# Tuning an antibody against a translation initiation factor

The target is a translation initiation factor, or possibly one domain of it: MKKKLISGFPSDIKESIELIEREAQKIVVTTEKRSYGKTVTLISGIEEEVAKGVLKNLKKKLGCGGTYKNGAIELQGDHRDKIKKILVEEGFKEENIEVE

The starting antibody Fv, numbered sequentially along each chain (H: marks heavy, L: light, and target residues have no prefix): VH: QVQLTESGPGLVAPSQSLSITCTVSGFSLTSFYMHWVRQPPGKGLEWLVVISFSGRTYYNSALKSRLSISKDNSKSQVFLKMNSLQTDDTAMYYCARLTFDDYWGQGTTLTVSS VL: DIELTQSPATLSVTPGDSVSLSCRASQSIDDDLHWYQQKSHESPRLLIKYVSDLESGIPSRFSGSGSGTDFTLSINSVETEDFGMYFCQQNRNNIQTFGGGTKLEIK

In silico complex, binder last:
Amino acid sequence: MKKKLISGFPSDIKESIELIEREAQKIVVTTEKRSYGKTVTLISGIEEEVAKGVLKNLKKKLGCGGTYKNGAIELQGDHRDKIKKILVEEGFKEENIEVE
Amino acid sequence: QVQLTESGPGLVAPSQSLSITCTVSGFSLTSFYMHWVRQPPGKGLEWLVVISFSGRTYYNSALKSRLSISKDNSKSQVFLKMNSLQTDDTAMYYCARLTFDDYWGQGTTLTVSS
Amino acid sequence: DIELTQSPATLSVTPGDSVSLSCRASQSIDDDLHWYQQKSHESPRLLIKYVSDLESGIPSRFSGSGSGTDFTLSINSVETEDFGMYFCQQNRNNIQTFGGGTKLEIK
């Protein structure tokens, strides 16, 4: 959750803010080669409070390790073929997801 | 064709305020964190601040009281402000995207002198 | 904030020498340690991510090692184009830091 906001907002306002954040987020997915021939999938554009839940679901559905830091999700392996579907299931708009 | 370009005032008197703009192209500010880093002449790099996709900010603790960062996503611009300038704030100021590959602007020089 | 201490401050070498540059963190940063090069009058450039992962286009004479608090950048057979400043950087959390740098200069 993106919140530096004061705790105590009514729950429907908080839920609306979270929904607006998901719909407004523009996501870029790419891969990067690492040492020993390994590939990672990188996802930028998902805020930290949302990213932890998304990361947990991605790791489960893809059967891989991963982490979140400095505005990016990092997943072991090349998952470009599957990532857009999973993110859409999480509530992100397909038109806002660019896979490079 | 990711590009970052800093622009600022060049010369400022002590006690005044700095305002520097970073204009980006080739990516959306809603997709990447943006950083400011400075480098005094002949010295090392000092990280200043980052702004997130939605505008959350994290500051170098030693400078936090004098710094603010903001952005205009529609104009592809990131703004750095620093108050109460001293001569030791003289430096090259860089904006940078440090997610995925690193991208740096060419930097803009600030001289704080009476 | 996490402090990074680089040593030595200056390293004078002849092309063809092999060298090691040290970076020490004030607390464990696991493998969230990266190395940048900066040549005279240029912006910094990332050389190595996550201790040991060379960026695309970086020559294999560069390598990195370490973990936790102690990290090393090694250059086998220094070439004239390698002279300049080297900085370590950590991104363990949202507040980042750079080391003070090591100047690699011709002897």

Every structure and every effect on binding described here comes from computation, with nothing measured in the lab.

1. H:Y33W, in CDR-H1, leaves predicted binding about the same. The tyrosine lies against the target's Asn70–Gly71 loop, and so does the tryptophan. The larger ring finds no new partners, and the parent sequence keeps its tyrosine.

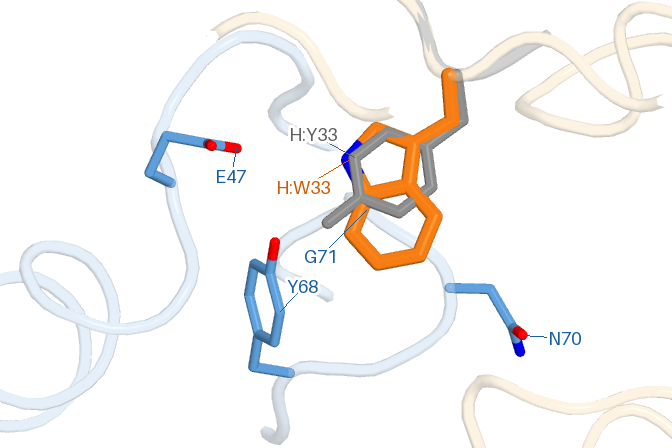
H:Y33W near Tyr68, Asn70 and Gly71, with the old side chain gray, the new one orange and target residues blue. Each close-up shows one of several predicted models, with close polar atoms joined by dashes; the text counts only contacts that most of the models share.

2. H:R56D, H:T99Y, L:L54S and L:N93W together make a far poorer predicted binder, with no reliable placement on the target. In the parent, CDR-H2's H:Arg56 forms a salt bridge with Glu49, while the other positions make little or no contact. An aspartate facing that acidic helix could be repelled, though the bulky new rings might also interfere.

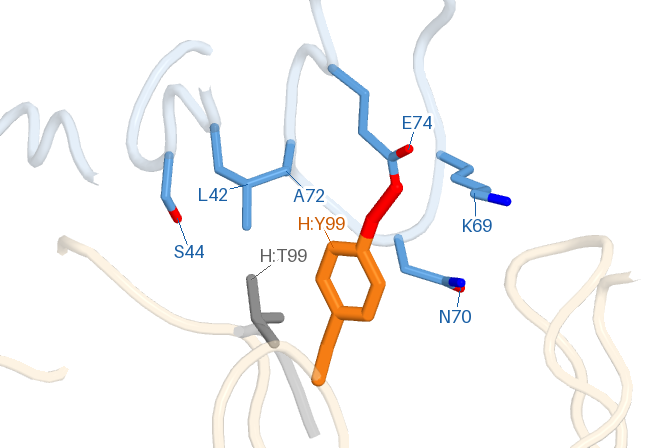
H:T99Y near Ser44, Asn70 and Ala72.

3. The variant with H:Y58A, L:S52G, L:D53N and L:N94D is predicted to bind worse. L:Asp53, in CDR-L2, packed against Arg34 and Ser35 and hydrogen-bonded to the latter, while the other residues only grazed the target. Now none holds a steady contact, the antibody shifts, and CDR-H2 loses hydrogen bonds to Glu47. The loss cannot be pinned on one mutation.

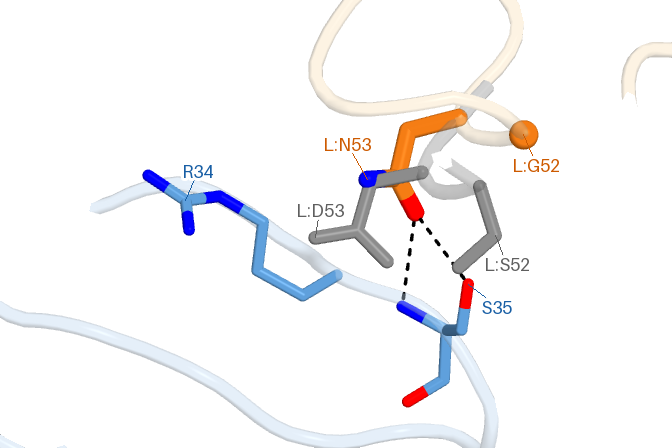
L:D53N and L:S52G beside Arg34 and Ser35.

4. Combining H:F32L, H:Y58D, L:Y50M and L:D53H gives much worse predicted binding. The complex is too uncertain to read new contacts from. In the parent, H:Phe32 covers Val28 and Ser44 on the target's strands, and L:Tyr50 leans on Arg34. Removing both flat rings while also replacing L:Asp53 may take away too much support.

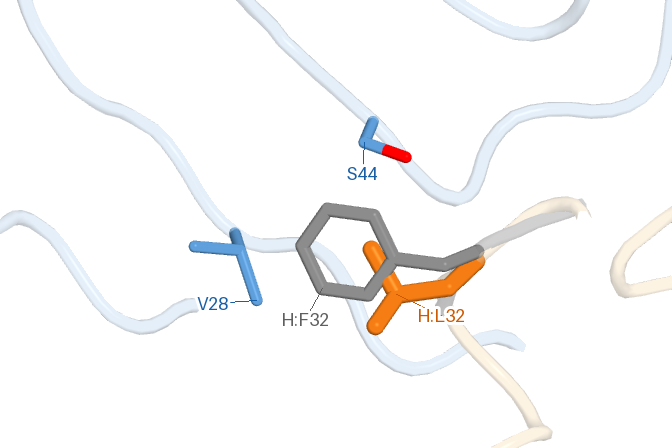
H:F32L with Val28 and Ser44, overlaid on the parent's pose.

5. With H:S31R and L:D53E, the antibody is a far poorer predicted binder and finds no convincing pose. H:Ser31 sits close to the target in CDR-H1, hydrogen-bonding to the Lys26 backbone and using its own backbone to bond with Ser44 and Gly45. Arginine may be too large for that spot, and the longer glutamate may also fit poorly against Ser35.

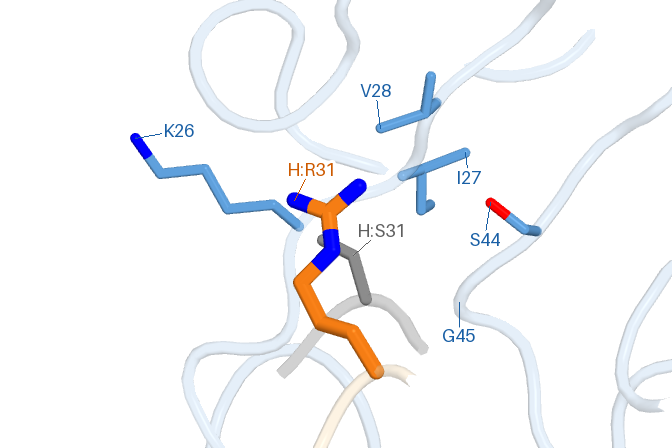
H:S31R near Lys26, Ser44 and Gly45.

6. H:S31I, H:S54P, H:Y58F and L:N93L are predicted to bind far worse as a set, again without a dependable pose. Isoleucine lacks the hydroxyl of H:Ser31. Proline has neither a hydroxyl nor a backbone NH, so it cannot reproduce the hydrogen bonds from H:Ser54 to Glu47. These losses seem likelier causes than the other mutations, which lie at the fringe of the interface.

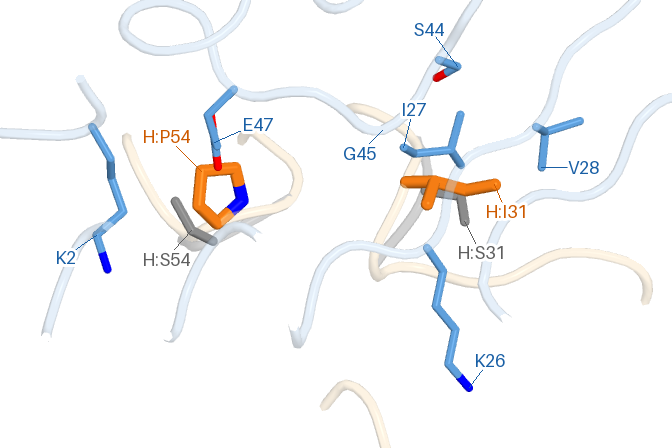
H:S31I and H:S54P near Lys26, Gly45 and Glu47, overlaid on the parent's pose.

7. Pairing H:F53Q with L:D53H yields a poorer predicted binder. H:Phe53 spreads across Gly45, Ile46, Glu47 and Gly71, whereas glutamine packs only on Gly45 and hydrogen-bonds to the Gly71 backbone. L:His53 rests on Lys33 and gives up the bonds to Ser35. Either reduced nonpolar coverage or the lost hydrogen bonds could be responsible.

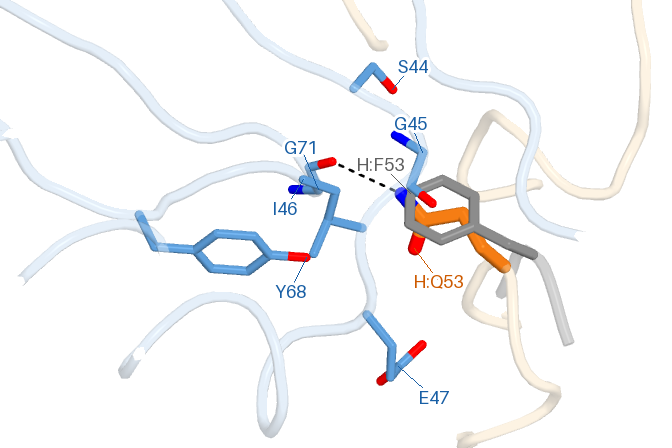
H:F53Q among Gly45, Ile46, Glu47 and Gly71.

8. L:D53N on its own is predicted to bind better. Asparagine is nearly the same shape as aspartate, and it retains the packing on Arg34 and the hydrogen bonds to Ser35. Elsewhere, H:Thr30 reaches Gln25 and Lys26, and H:Asp101 no longer sits close to the like-charged Glu32. The site apparently needs no negative charge, and variant 3's loss probably involved the accompanying mutations. This becomes the parent sequence.

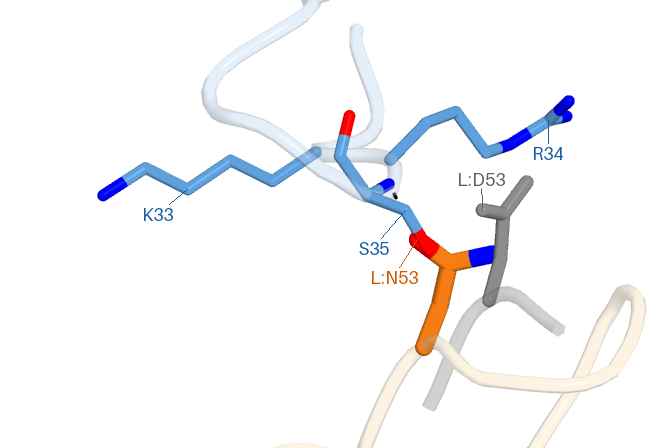
L:D53N beside Lys33, Arg34 and Ser35.

9. L:D32A plus L:N91T makes a much poorer predicted binder. Alanine erases the salt bridge from CDR-L1 to Lys69. In CDR-L3, threonine still touches Asn70, but the backbone hydrogen bond is gone. L:Tyr50 now packs against Lys69, which seems a weak substitute for those polar contacts.

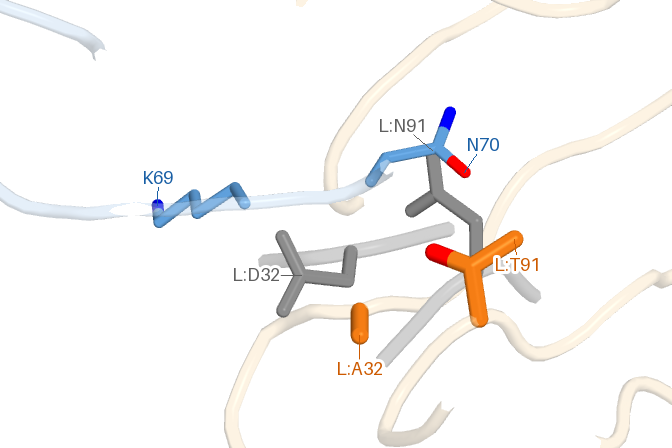
L:N91T and L:D32A next to Lys69 and Asn70.

10. The single mutation H:R56N is predicted to bind worse. It trades the Glu49 salt bridge for a hydrogen bond to Glu47, and the H:Thr30 contacts disappear. In this parent, a neutral amide appears to offer the acidic patch less than arginine does.

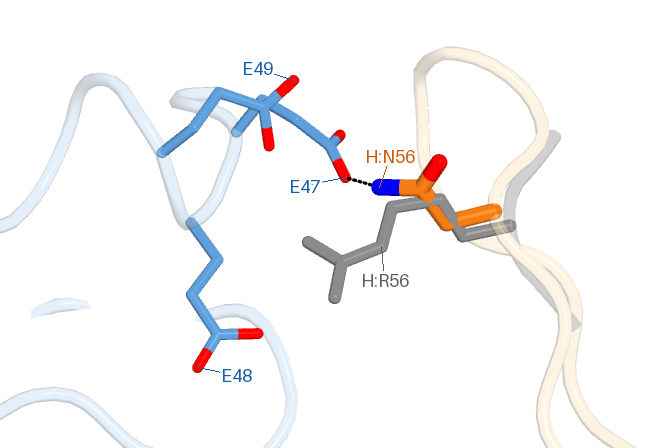
H:R56N facing Glu47, Glu48 and Glu49.

11. H:R56N together with H:D102Y gives a better predicted binder. H:Asn56 only brushes Glu47 and Glu49, while the H:Leu98 backbone gains a hydrogen bond to Asn70. Comparison with variant 10 points to H:D102Y as the helpful change, yet neither residue at this CDR-H3 position steadily touches the target. The effect may be indirect, through loop shape or reduced negative charge. Both mutations join the parent sequence.

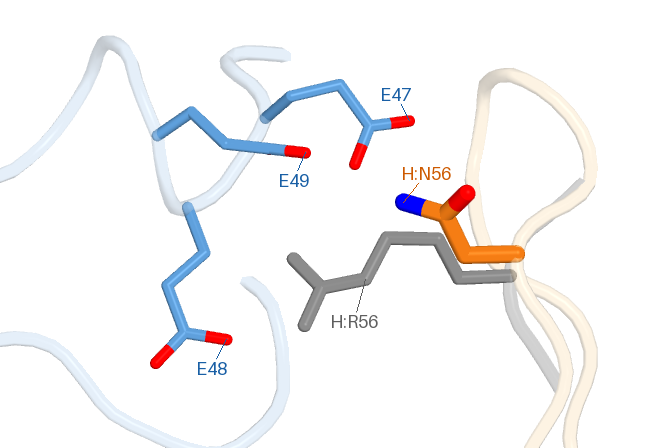
H:R56N with Glu47, Glu48 and Glu49.

12. Predicted binding is far worse with H:S31Y, H:F32M, H:Y33T and L:K49R, and no trustworthy pose emerges. The heavy-chain mutations rewrite the CDR-H1 stretch that spans Lys26, Val28 and the Asn70 loop, enlarging its serine and removing both existing rings. That seems more disruptive than swapping the framework's L:Lys49, which pairs with Glu32, for another positive residue.

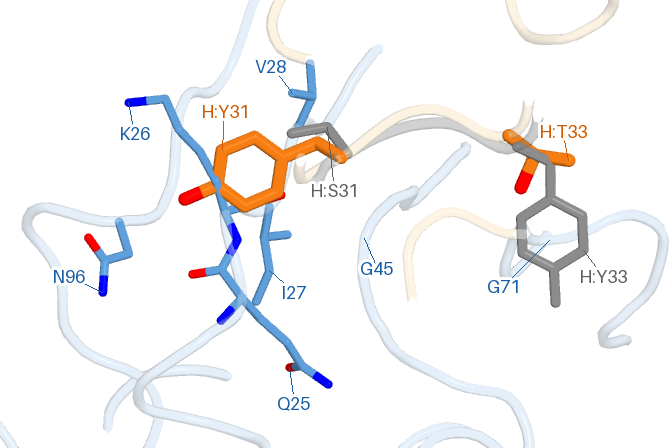
H:S31Y and H:Y33T near Lys26, Gly45 and Gly71, overlaid on the parent's pose.

13. H:F100Y and L:D32E produce a far poorer predicted binder. In CDR-H3, the tyrosine preserves phenylalanine's packing on Val28, Thr30, Leu42 and Ser44 and adds hydrogen bonds to the target backbone. The glutamate keeps the Lys69 salt bridge, although the bond from H:Leu98 to Asn70 is lost. These contacts do not readily explain so large a drop. Burying a hydroxyl may be costly, or the longer acid may fit badly.

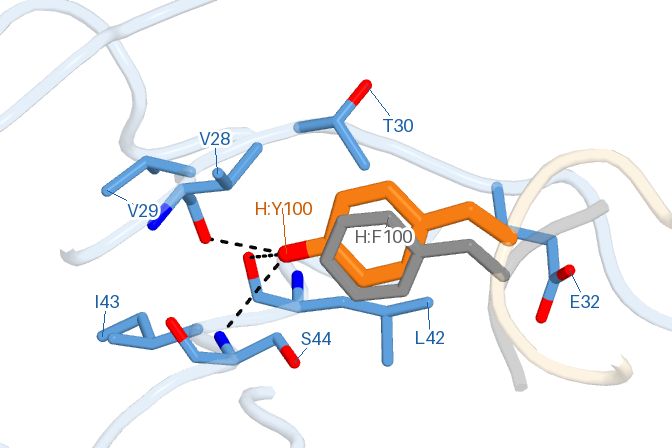
H:F100Y against Val28, Thr30, Leu42 and Ser44.

14. The H:S31Y and H:F100L variant is predicted to bind much worse. H:Tyr31 packs on Lys26 and retains the backbone bond to Ser44, but the hydrogen bonds to Lys26 and Gly45 vanish. H:Leu100 covers Val28, Thr30 and Leu42 without reaching Ser44. Both changes plausibly loosen the fit against the target's sheet.

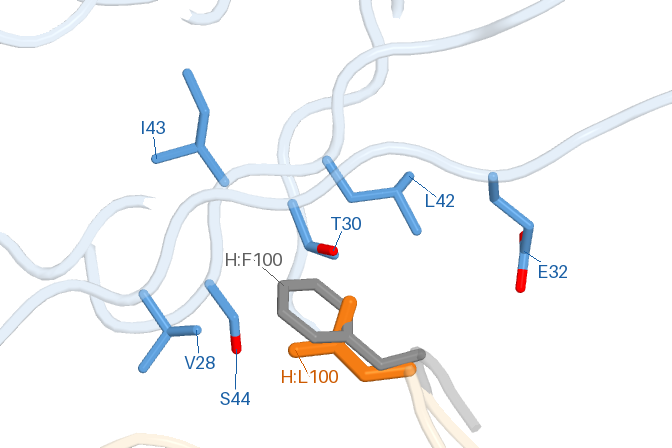
H:F100L against Val28, Thr30, Leu42 and Ser44.

15. H:F32L, H:T99V, H:F100D and L:N91Y add up to a far poorer predicted binder whose placement is uncertain. H:Thr99 and L:Asn91 make only glancing contact with Asn70 in this parent, but both phenylalanines pack on Val28 and Ser44. Losing those rings, and putting a charge where Val28 and Leu42 offer a greasy surface, is a likely cause.

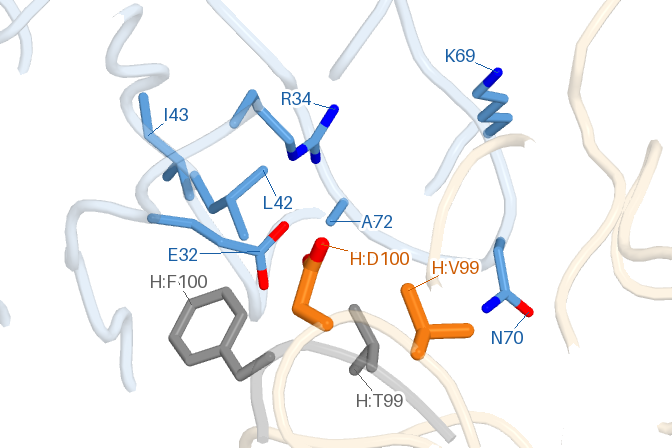
H:F100D and H:T99V near Leu42, Asn70 and Ala72, overlaid on the parent's pose.

16. With H:H35Q and H:S52F, the model predicts much worse binding. Glutamine loses the histidine's faint contact with Asn70. H:Phe52 packs on Asn70 and Gly71, but the Glu47 hydrogen bonds from both H:Ser52 and its neighbor H:Ser54 are gone. New light-chain bonds to Ser35 and Glu32 do not compensate, suggesting that this acidic region suits small hydroxyl side chains.

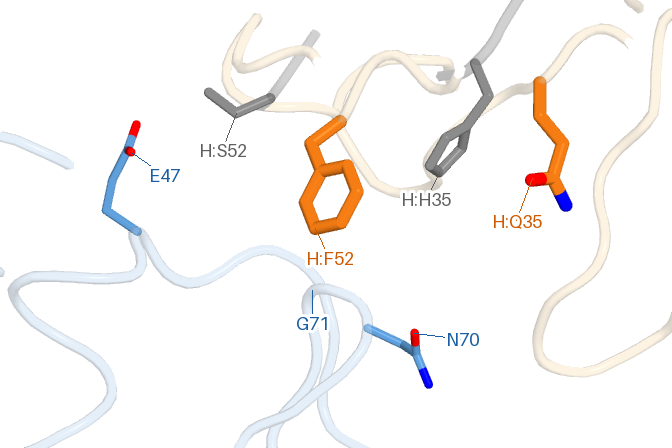
H:S52F and H:H35Q near Glu47, Asn70 and Gly71.

17. H:Y33W, H:F53L, H:T99I and L:S52D make a better predicted binder. H:Trp33 now reaches Glu48 and Tyr68 as well as Asn70 and Gly71, while the smaller H:Leu53 stays on Gly45, Ile46 and Glu47 but releases Ser44 and Gly71. H:Ile99 packs on Asn70, and L:Asp52 replaces a hydrogen bond to Ser35 with packing. The CDR-H2 serines move their hydrogen bonds from Glu47 to Glu48 and Glu49. Since tryptophan alone made no difference in variant 1, any benefit from it may depend on its new neighbors. All four mutations are kept.

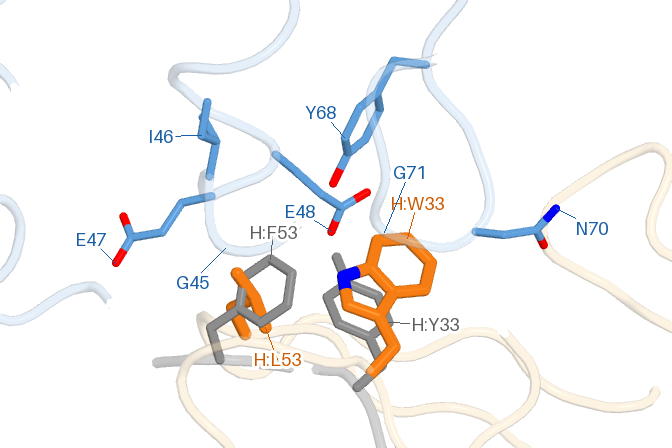
H:F53L and H:Y33W among Gly45, Glu47, Glu48, Tyr68, Asn70 and Gly71.

Variant 17 is the best design overall, a far better predicted binder than the starting antibody, with a confidently modelled interface. It carries H:Y33W, H:F53L, H:R56N, H:T99I, H:D102Y, L:S52D and L:D53N.

Its sequence is: VH: QVQLTESGPGLVAPSQSLSITCTVSGFSLTSFWMHWVRQPPGKGLEWLVVISLSGNTYYNSALKSRLSISKDNSKSQVFLKMNSLQTDDTAMYYCARLIFDYYWGQGTTLTVSS VL: DIELTQSPATLSVTPGDSVSLSCRASQSIDDDLHWYQQKSHESPRLLIKYVDNLESGIPSRFSGSGSGTDFTLSINSVETEDFGMYFCQQNRNNIQTFGGGTKLEIK

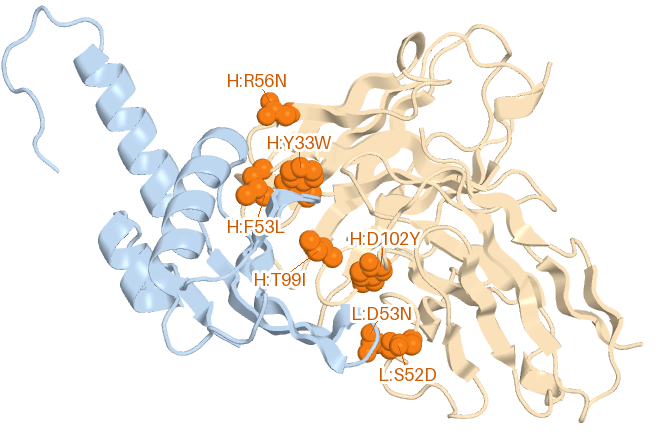
The final complex, with the target pale blue, the binder pale orange and side chains that differ from the start as orange spheres.

So what does this target want? On the sheet formed by Val28, Thr30, Leu42 and Ser44, the predictions favor phenylalanines at H:32 and H:100, beside a small H:Ser31 that bonds to the target backbone. Around the Gly45–Glu47 and Asn70–Gly71 loops, they favor the packing of H:Trp33, H:Leu53 and H:Ile99. The acidic run from Glu47 to Glu49 is met by hydrogen-bond donors: H:Ser52, H:Ser54, H:Asn56 and H:Tyr58.

On the light chain, the favored design pairs L:Asp32 with Lys69 and L:Lys49 with Glu32, and bonds the L:Asn91 backbone to Asn70. L:Asp31, L:Tyr50, L:Asp52 and a neutral L:Asn53 line the strand around Arg34 and Ser35. Tyrosine is preferred over aspartate at H:102, despite making no steady contact.

The predictions argue against bulk at H:31 or H:52, proline at H:54, an acid at H:56, and replacing H:Phe32, H:Phe100 or L:Asp32. Those changes all came in combinations, so each warning is an inference. Extra contacts alone do not ensure better predicted binding, and a mutation that loses in one setting can belong to a better design in another.